Researcher: The target is a bacterial DUF2505 domain-containing protein, possibly just one domain of it: MKEVKFDHIFECGIDTYWDKVFFDEAFNHKLFHELLQFSEWKDTVTKTTDEVIERTVVVRPPVGDVPAAVRKVLGDNFGYQEHGRFDRKTKRYHVDVEPNVVKDKTHIHGDIWLERIDDKRSRRLAVFSLEVKIMVVGKLIEDAIAKDMTRSFERGATFTNEWIRDKGIV

The starting design is a 77-residue minibinder: SKEEKDLAQFKKGLFYLKKYMKKARKGEITKDELIMFRAYEAYMYDIAKEHPNNKEIQKLKKELNALVKEKDKRFPN

Modelled complex:
Amino acid sequence: MKEVKFDHIFECGIDTYWDKVFFDEAFNHKLFHELLQFSEWKDTVTKTTDEVIERTVVVRPPVGDVPAAVRKVLGDNFGYQEHGRFDRKTKRYHVDVEPNVVKDKTHIHGDIWLERIDDKRSRRLAVFSLEVKIMVVGKLIEDAIAKDMTRSFERGATFTNEWIRDKGIV
Amino acid sequence: SKEEKDLAQFKKGLFYLKKYMKKARKGEITKDELIMFRAYEAYMYDIAKEHPNNKEIQKLKKELNALVKEKDKRFPN
Repeated sequence: MKEVKFDHIFECGIDTYWDKVFFDEAFNHKLFHELLQFSEWKDTVTKTTDEVIERTVVVRPPVGDVPAAVRKVLGDNFGYQEHGRFDRKTKRYHVDVEPNVVKDKTHIHGDIWLERIDDKRSRRLAVFSLEVKIMVVGKLIEDAIAKDMTRSFERGATFTNEWIRDKGIV
Repeated sequence: SKEEKDLAQFKKGLFYLKKYMKKARKGEITKDELIMFRAYEAYMYDIAKEHPNNKEIQKLKKELNALVKEKDKRFPN
């Protein structure tokens, strides 16, 4: 089991992030399809109430430079689904990840939330738990996932602030 | 040491490949187990490549080669 944490400063308030950025179609398209070059990223909102937003995301990321053993497990058609739940009261987003390979050996989940810095800035925090219960190679796969996630979150954070500035989001 | 850890991992990989091959001979290997066979195979060849002068690893590689040859005949591609 591997835990990965992220801590980035965003140039918007908490409610602004969730109301105007995180779920925005144009933002997500530019982030995932253009910046991160995913071949598929498509969310579908499955439930919307006064208490929760739930969505499923179908994802096909590029498979980068990984050990040969990891590439064999992922295959040529690697992808996953995210099952996300945003709690409107706590402003906390929980995600469970369901890969299309070895899914009964894989337990990946995390949470994303923000903490206020001031009227114009917040701290976006995330924690993910990565467990691949595969003898011999499980740790290699966990390390590859953590590396890719770290790169995506760091590049994504820079882009998010550029987006907020370019769109005049307040 | 790194070399000692790699030898131990190679031996563990061989154990699982032999287990999967027994299932394959009975027609009982699953799609996921075949994927795992190929993953262990790739990992073990990487280990052997990193230790060309380790006589024990290179000797065990002959067993790996035989298992892979049989796997390729049973599961082309």

Where do they meet?

Modeller: The target offers helical residues A68, A69, K72, V73, D104, K105, V137 and L140, along with loop residues V102, I134, M135 and V136. The binder faces this largely hydrophobic site with its first two helices. Every structure and outcome here is a computed prediction, not a laboratory measurement.

Researcher: Is the binder mutation Q9N likely to gain or lose affinity?

Modeller: It is predicted to gain, and becomes the current lead. In helix 1, Q9 hydrogen-bonds to the backbone of target V136, while the shorter N9 rests against that residue instead. Binder Y43 also loses its contact with target V137, so the contacts don't readily explain the gain.

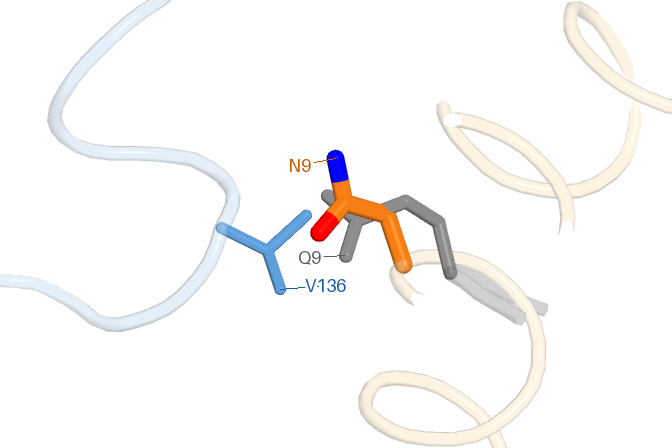
Q9N beside target V136, with the old side chain in gray, the new one in orange and target residues in blue. The close-ups each come from a single predicted structure, whose polar contacts are dashed; some don't hold up in repeat predictions, and the text doesn't count them.

Researcher: Consider Y16F with D46S. Does the pair raise, lower or preserve binding?

Modeller: It lowers predicted binding sharply. In the current lead, Y16 in helix 1 lies against target M135, and D46 in helix 2 grazes target A68. The candidate has no reliable bound arrangement. Removing a hydroxyl and a negative charge together leaves it unclear which matters.

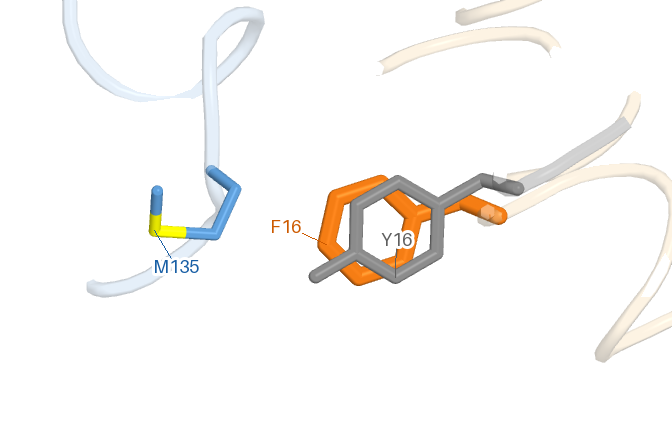
Y16F beside target M135.

Researcher: Would you estimate that Y43Q improves, impairs or maintains binding?

Modeller: It is expected to impair it severely. Y43, in helix 2, sets its ring against target V136 and L140, and with glutamine no convincing complex emerges. A flexible, polar amide is probably a poor cover for those hydrophobic side chains.

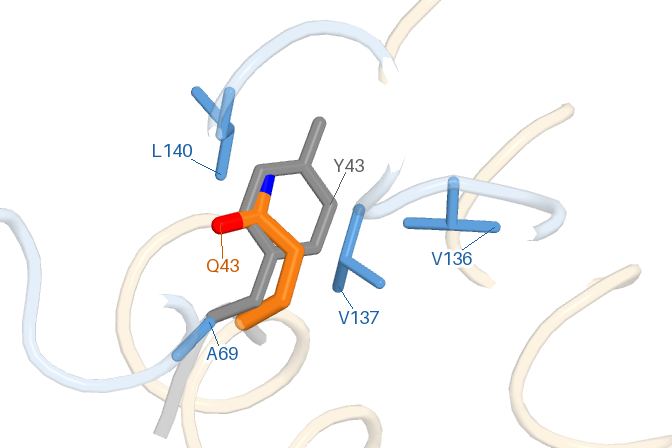
Y43Q with target A69, V136, V137 and L140.

Researcher: What happens to affinity when D32E is introduced?

Modeller: Predicted affinity rises, so the current lead now carries N9 and E32. Glutamate keeps the charge and reaches one carbon farther. Neither residue at this helix 2 position holds a consistent target contact in this comparison, leaving the gain unexplained.

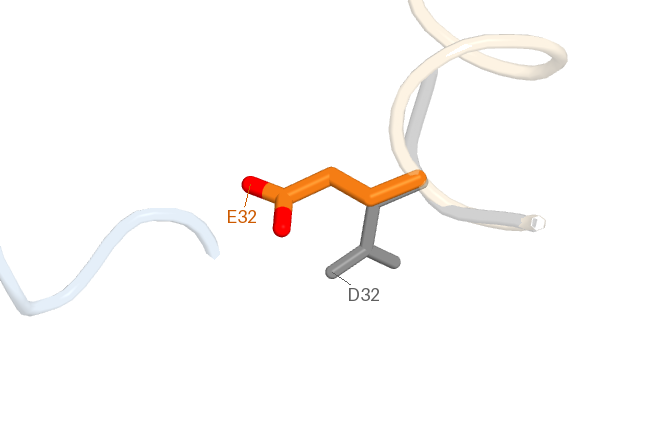
D32E, with no target residue near enough to be drawn.

Researcher: Is Y40D likely to gain or lose affinity?

Modeller: Likely neither; predicted affinity holds, and the current lead stays. Y40, in helix 2, hydrogen-bonds to the backbone of target M135 and presses against M135 and V137. D40 touches target V136 instead. Meanwhile binder Y43 regains V137 and binder N9 loses V136. The tyrosine's ring and hydrogen bond appear dispensable, perhaps because nearby packing adjusts.

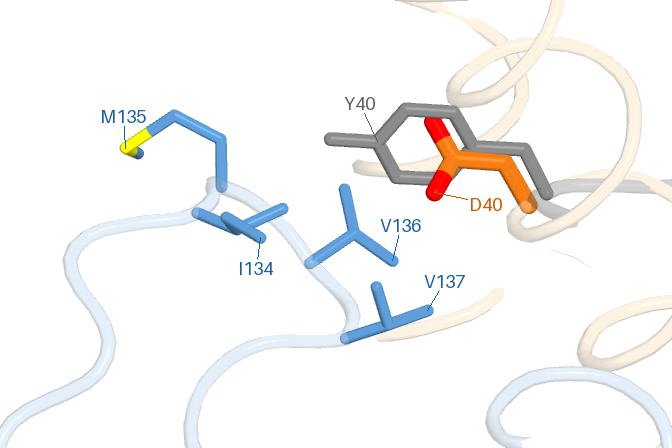
Y40D with target I134, M135, V136 and V137.

Researcher: Does I35V raise, lower or preserve binding?

Modeller: It roughly preserves modelled binding, and is not carried forward. Both side chains only brush target K72 and V73 from helix 2. The carbon that valine lacks seems to contribute little.

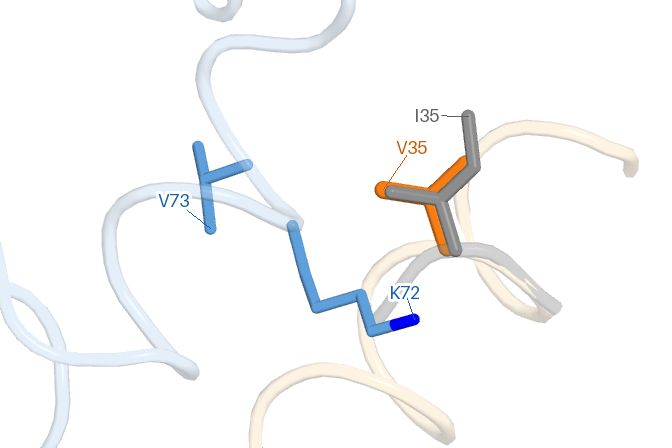
I35V beside target K72 and V73.

Researcher: Does A42Y improve, impair or maintain binding?

Modeller: It is predicted to impair it greatly. A42 puts its methyl group against target A68, and the tyrosine candidate cannot be placed with confidence. An alanine pair suggests that helix 2 comes very close to the target here, leaving little room for a ring.

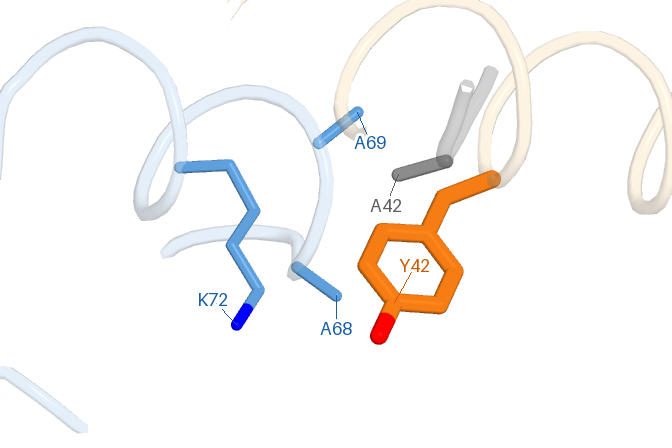
A42Y with target A68, A69 and K72.

Researcher: What happens with Y43H and D46L together?

Modeller: Computed affinity falls steeply. No dependable pose replaces the one with Y43 on target V136 and L140 and D46 at the edge of A68. Histidine's smaller, more polar ring may suit that patch poorly, but the leucine could also be responsible.

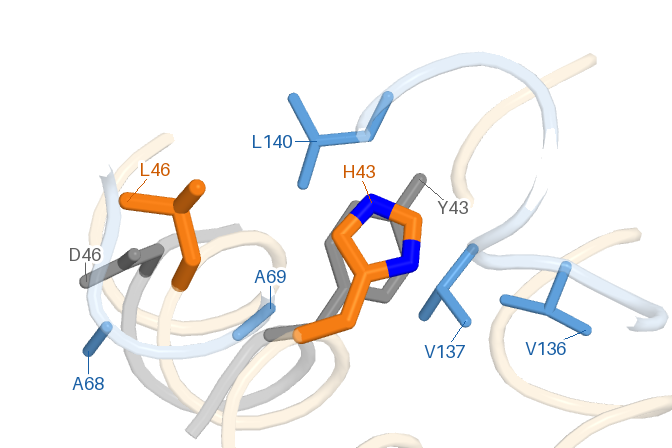
Y43H and D46L with target A68, A69, V136, V137 and L140.

Researcher: Is N9M with Y43W likely to gain or lose affinity?

Modeller: It is predicted to lose a great deal. Both original residues touch target V136, with Y43 also reaching L140, and the candidate's placement is uncertain. Larger hydrophobic side chains might crowd V136, though neither mutation can be singled out.

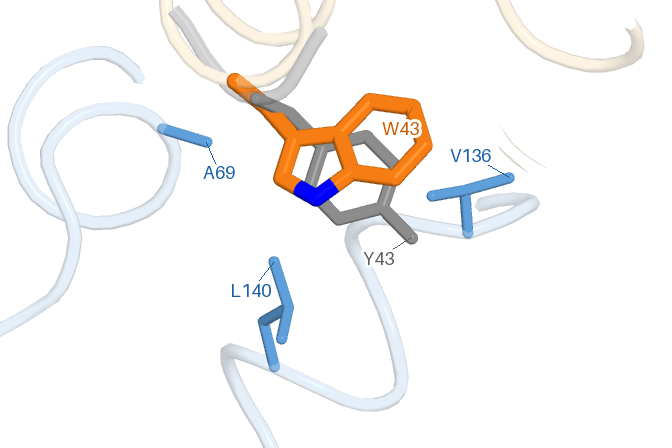
Y43W with target A69, V136 and L140.

Researcher: Consider I35L. Does it raise, lower or preserve binding?

Modeller: It lowers predicted binding. L35 settles against target V73, where I35 only skims K72 and V73, but binder E32 now sits near the like-charged target D104. Repulsion might offset the added packing. Since valine is tolerated, this position may also prefer a side chain that branches next to the backbone.

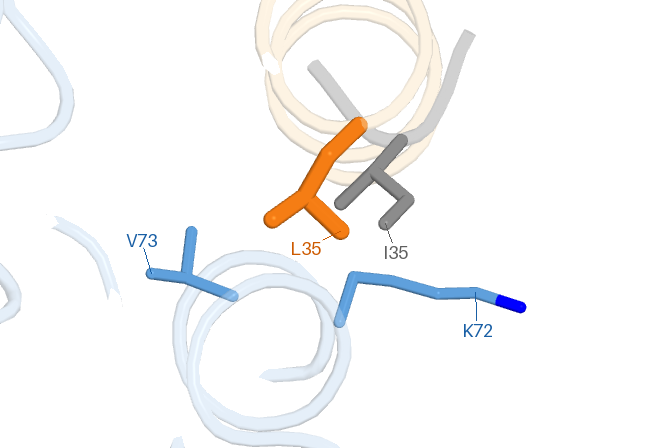
I35L beside target K72 and V73.

Researcher: What is your estimate for A42L?

Modeller: It likely impairs binding severely. The snug contact between A42 and target A68 gives way to no credible pose. An aliphatic side chain fares as poorly as the aromatic one, which points to size as the problem.

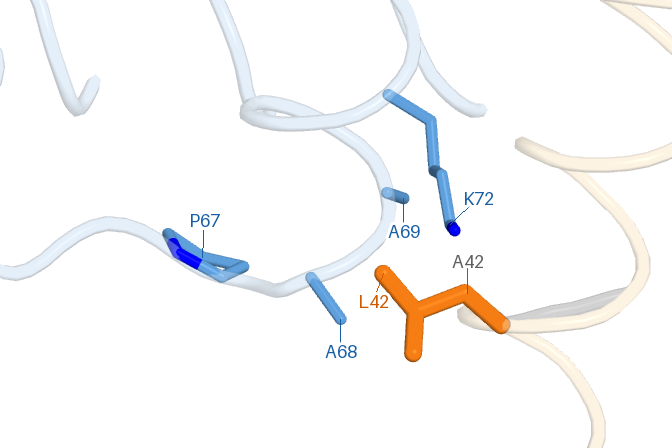
A42L laid onto the earlier design's pose, with target P67, A68, A69 and K72.

Researcher: What happens to affinity when Y40K is introduced?

Modeller: Predicted affinity falls sharply. Y40 engages target M135 and V137, whereas lysine yields no trustworthy complex. Aspartate is tolerated here, so neither losing the ring nor adding a charge is explanation enough. A long, positively charged side chain may be particularly hard to accommodate.

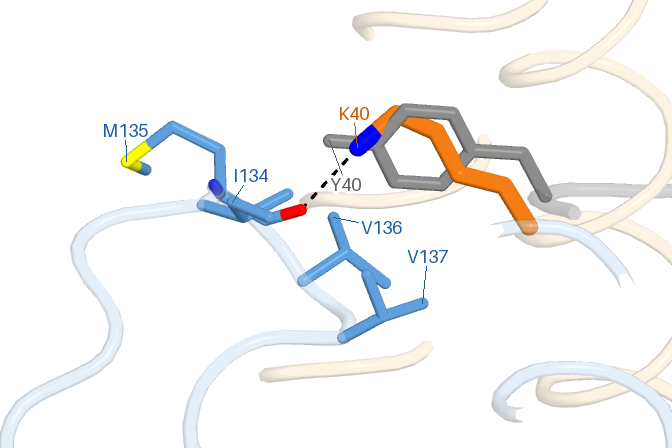
Y40K with target I134, M135, V136 and V137.

Researcher: Is Y43W with D46Q likely to gain or lose affinity?

Modeller: It is expected to lose heavily. Y43 normally covers target V136 and L140, with D46 just reaching A68, but this candidate finds no well-defined position. Both tryptophan candidates fare poorly, which casts suspicion on the larger ring, although each includes another mutation.

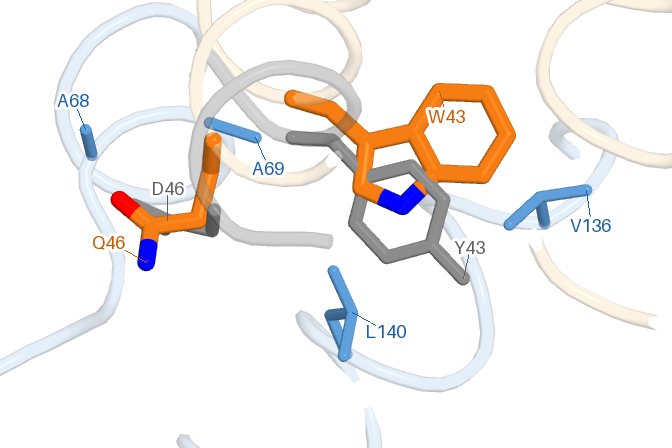
Y43W and D46Q with target A68, A69, V136 and L140.

Researcher: Consider M36I with Y40L. Do they raise, lower or preserve binding?

Modeller: They raise predicted binding greatly, and both join N9 and E32 in the current lead. In helix 2, M36 contacts target V73 and I134, while I36 keeps I134 and trades V73 for K105. L40 gives up tyrosine's packing and hydrogen bond with target M135, keeps V137 and adds V136.

Elsewhere, binder Y16 gains V136 and Y43 gains V137, while N9 loses V136. Branched hydrophobic side chains may let the helices nest better around those valines, though the credit cannot be divided between the mutations. Binder E32 also nears target D104, so that like-charge pairing need not be decisive.

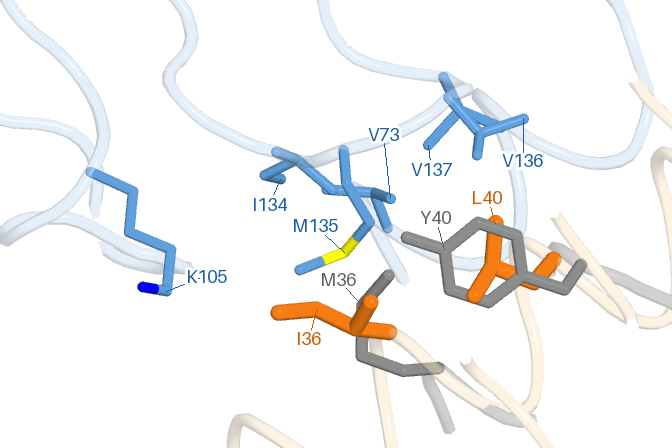
M36I and Y40L with target V73, K105, I134, M135, V136 and V137.

Researcher: Does K12F improve, impair or maintain binding?

Modeller: It is predicted to impair it substantially. From helix 1, lysine and phenylalanine alike make only glancing contact with target V136. The ring gains no real packing, and the contacts don't account for so large a drop.

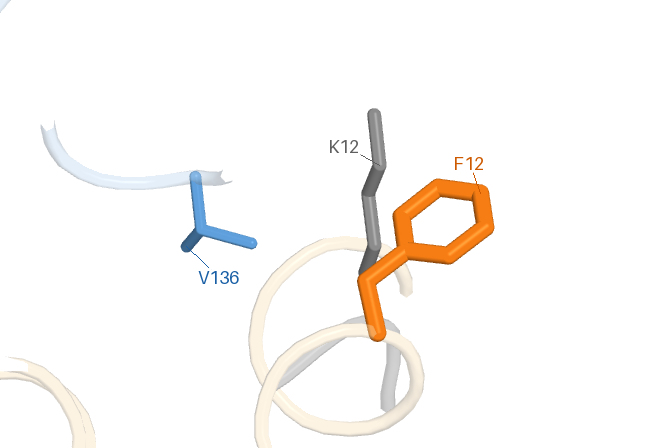
K12F beside target V136.

Researcher: What happens to affinity with Y43I?

Modeller: Modelled affinity falls steeply. I43 keeps tyrosine's contacts with target V136, V137 and L140 and adds A69, but binder A42 loses target A68. Hydrophobicity alone seems insufficient: tyrosine's flat shape may seat helix 2 in a way isoleucine cannot.

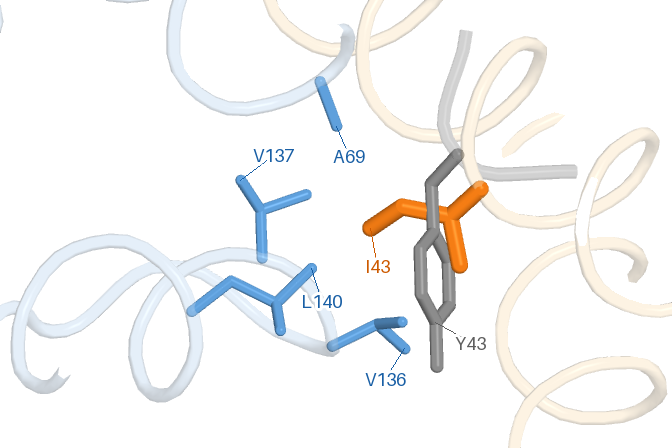
Y43I with target A69, V136, V137 and L140.

Researcher: Which design comes out best overall?

Modeller: The one combining Q9N, D32E, M36I and Y40L, which has a confidently modelled interface and is predicted to bind far better than the start: SKEEKDLANFKKGLFYLKKYMKKARKGEITKEELIIFRALEAYMYDIAKEHPNNKEIQKLKKELNALVKEKDKRFPN

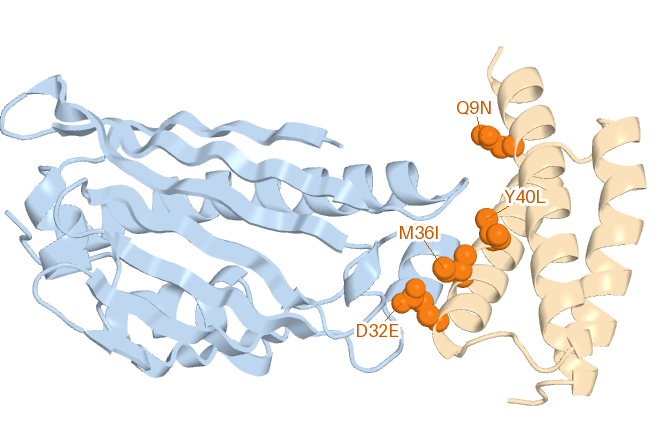
The final complex, with the target in pale blue, the binder in pale orange and the side chains that differ from the start as orange spheres.

Researcher: What does this target want from a binder?

Modeller: The predictions favor a closely fitted hydrophobic face on helix 2. Binder Y43 covers target V136, V137 and L140, and every candidate replacing it fares much worse. Small A42 and A39 meet target A68 and A69. I36 and L40, favored as a pair, reach target K105, I134, V136 and V137. I35 rests on target V73, with valine an acceptable substitute.

Around that core, binder Y16 adds aromatic packing on target M135 and V136. Asparagine is favored over glutamine at 9, and glutamate over aspartate at 32. In the final model, E32 touches target V102 and forms a salt bridge with K105, despite nearby D104.

The predictions argue against bulk at binder position 42, lysine at 40, leucine at 35, phenylalanine at 12 and giving up the tyrosine at 43. Position 46 changes only alongside other mutations, so its preference remains open.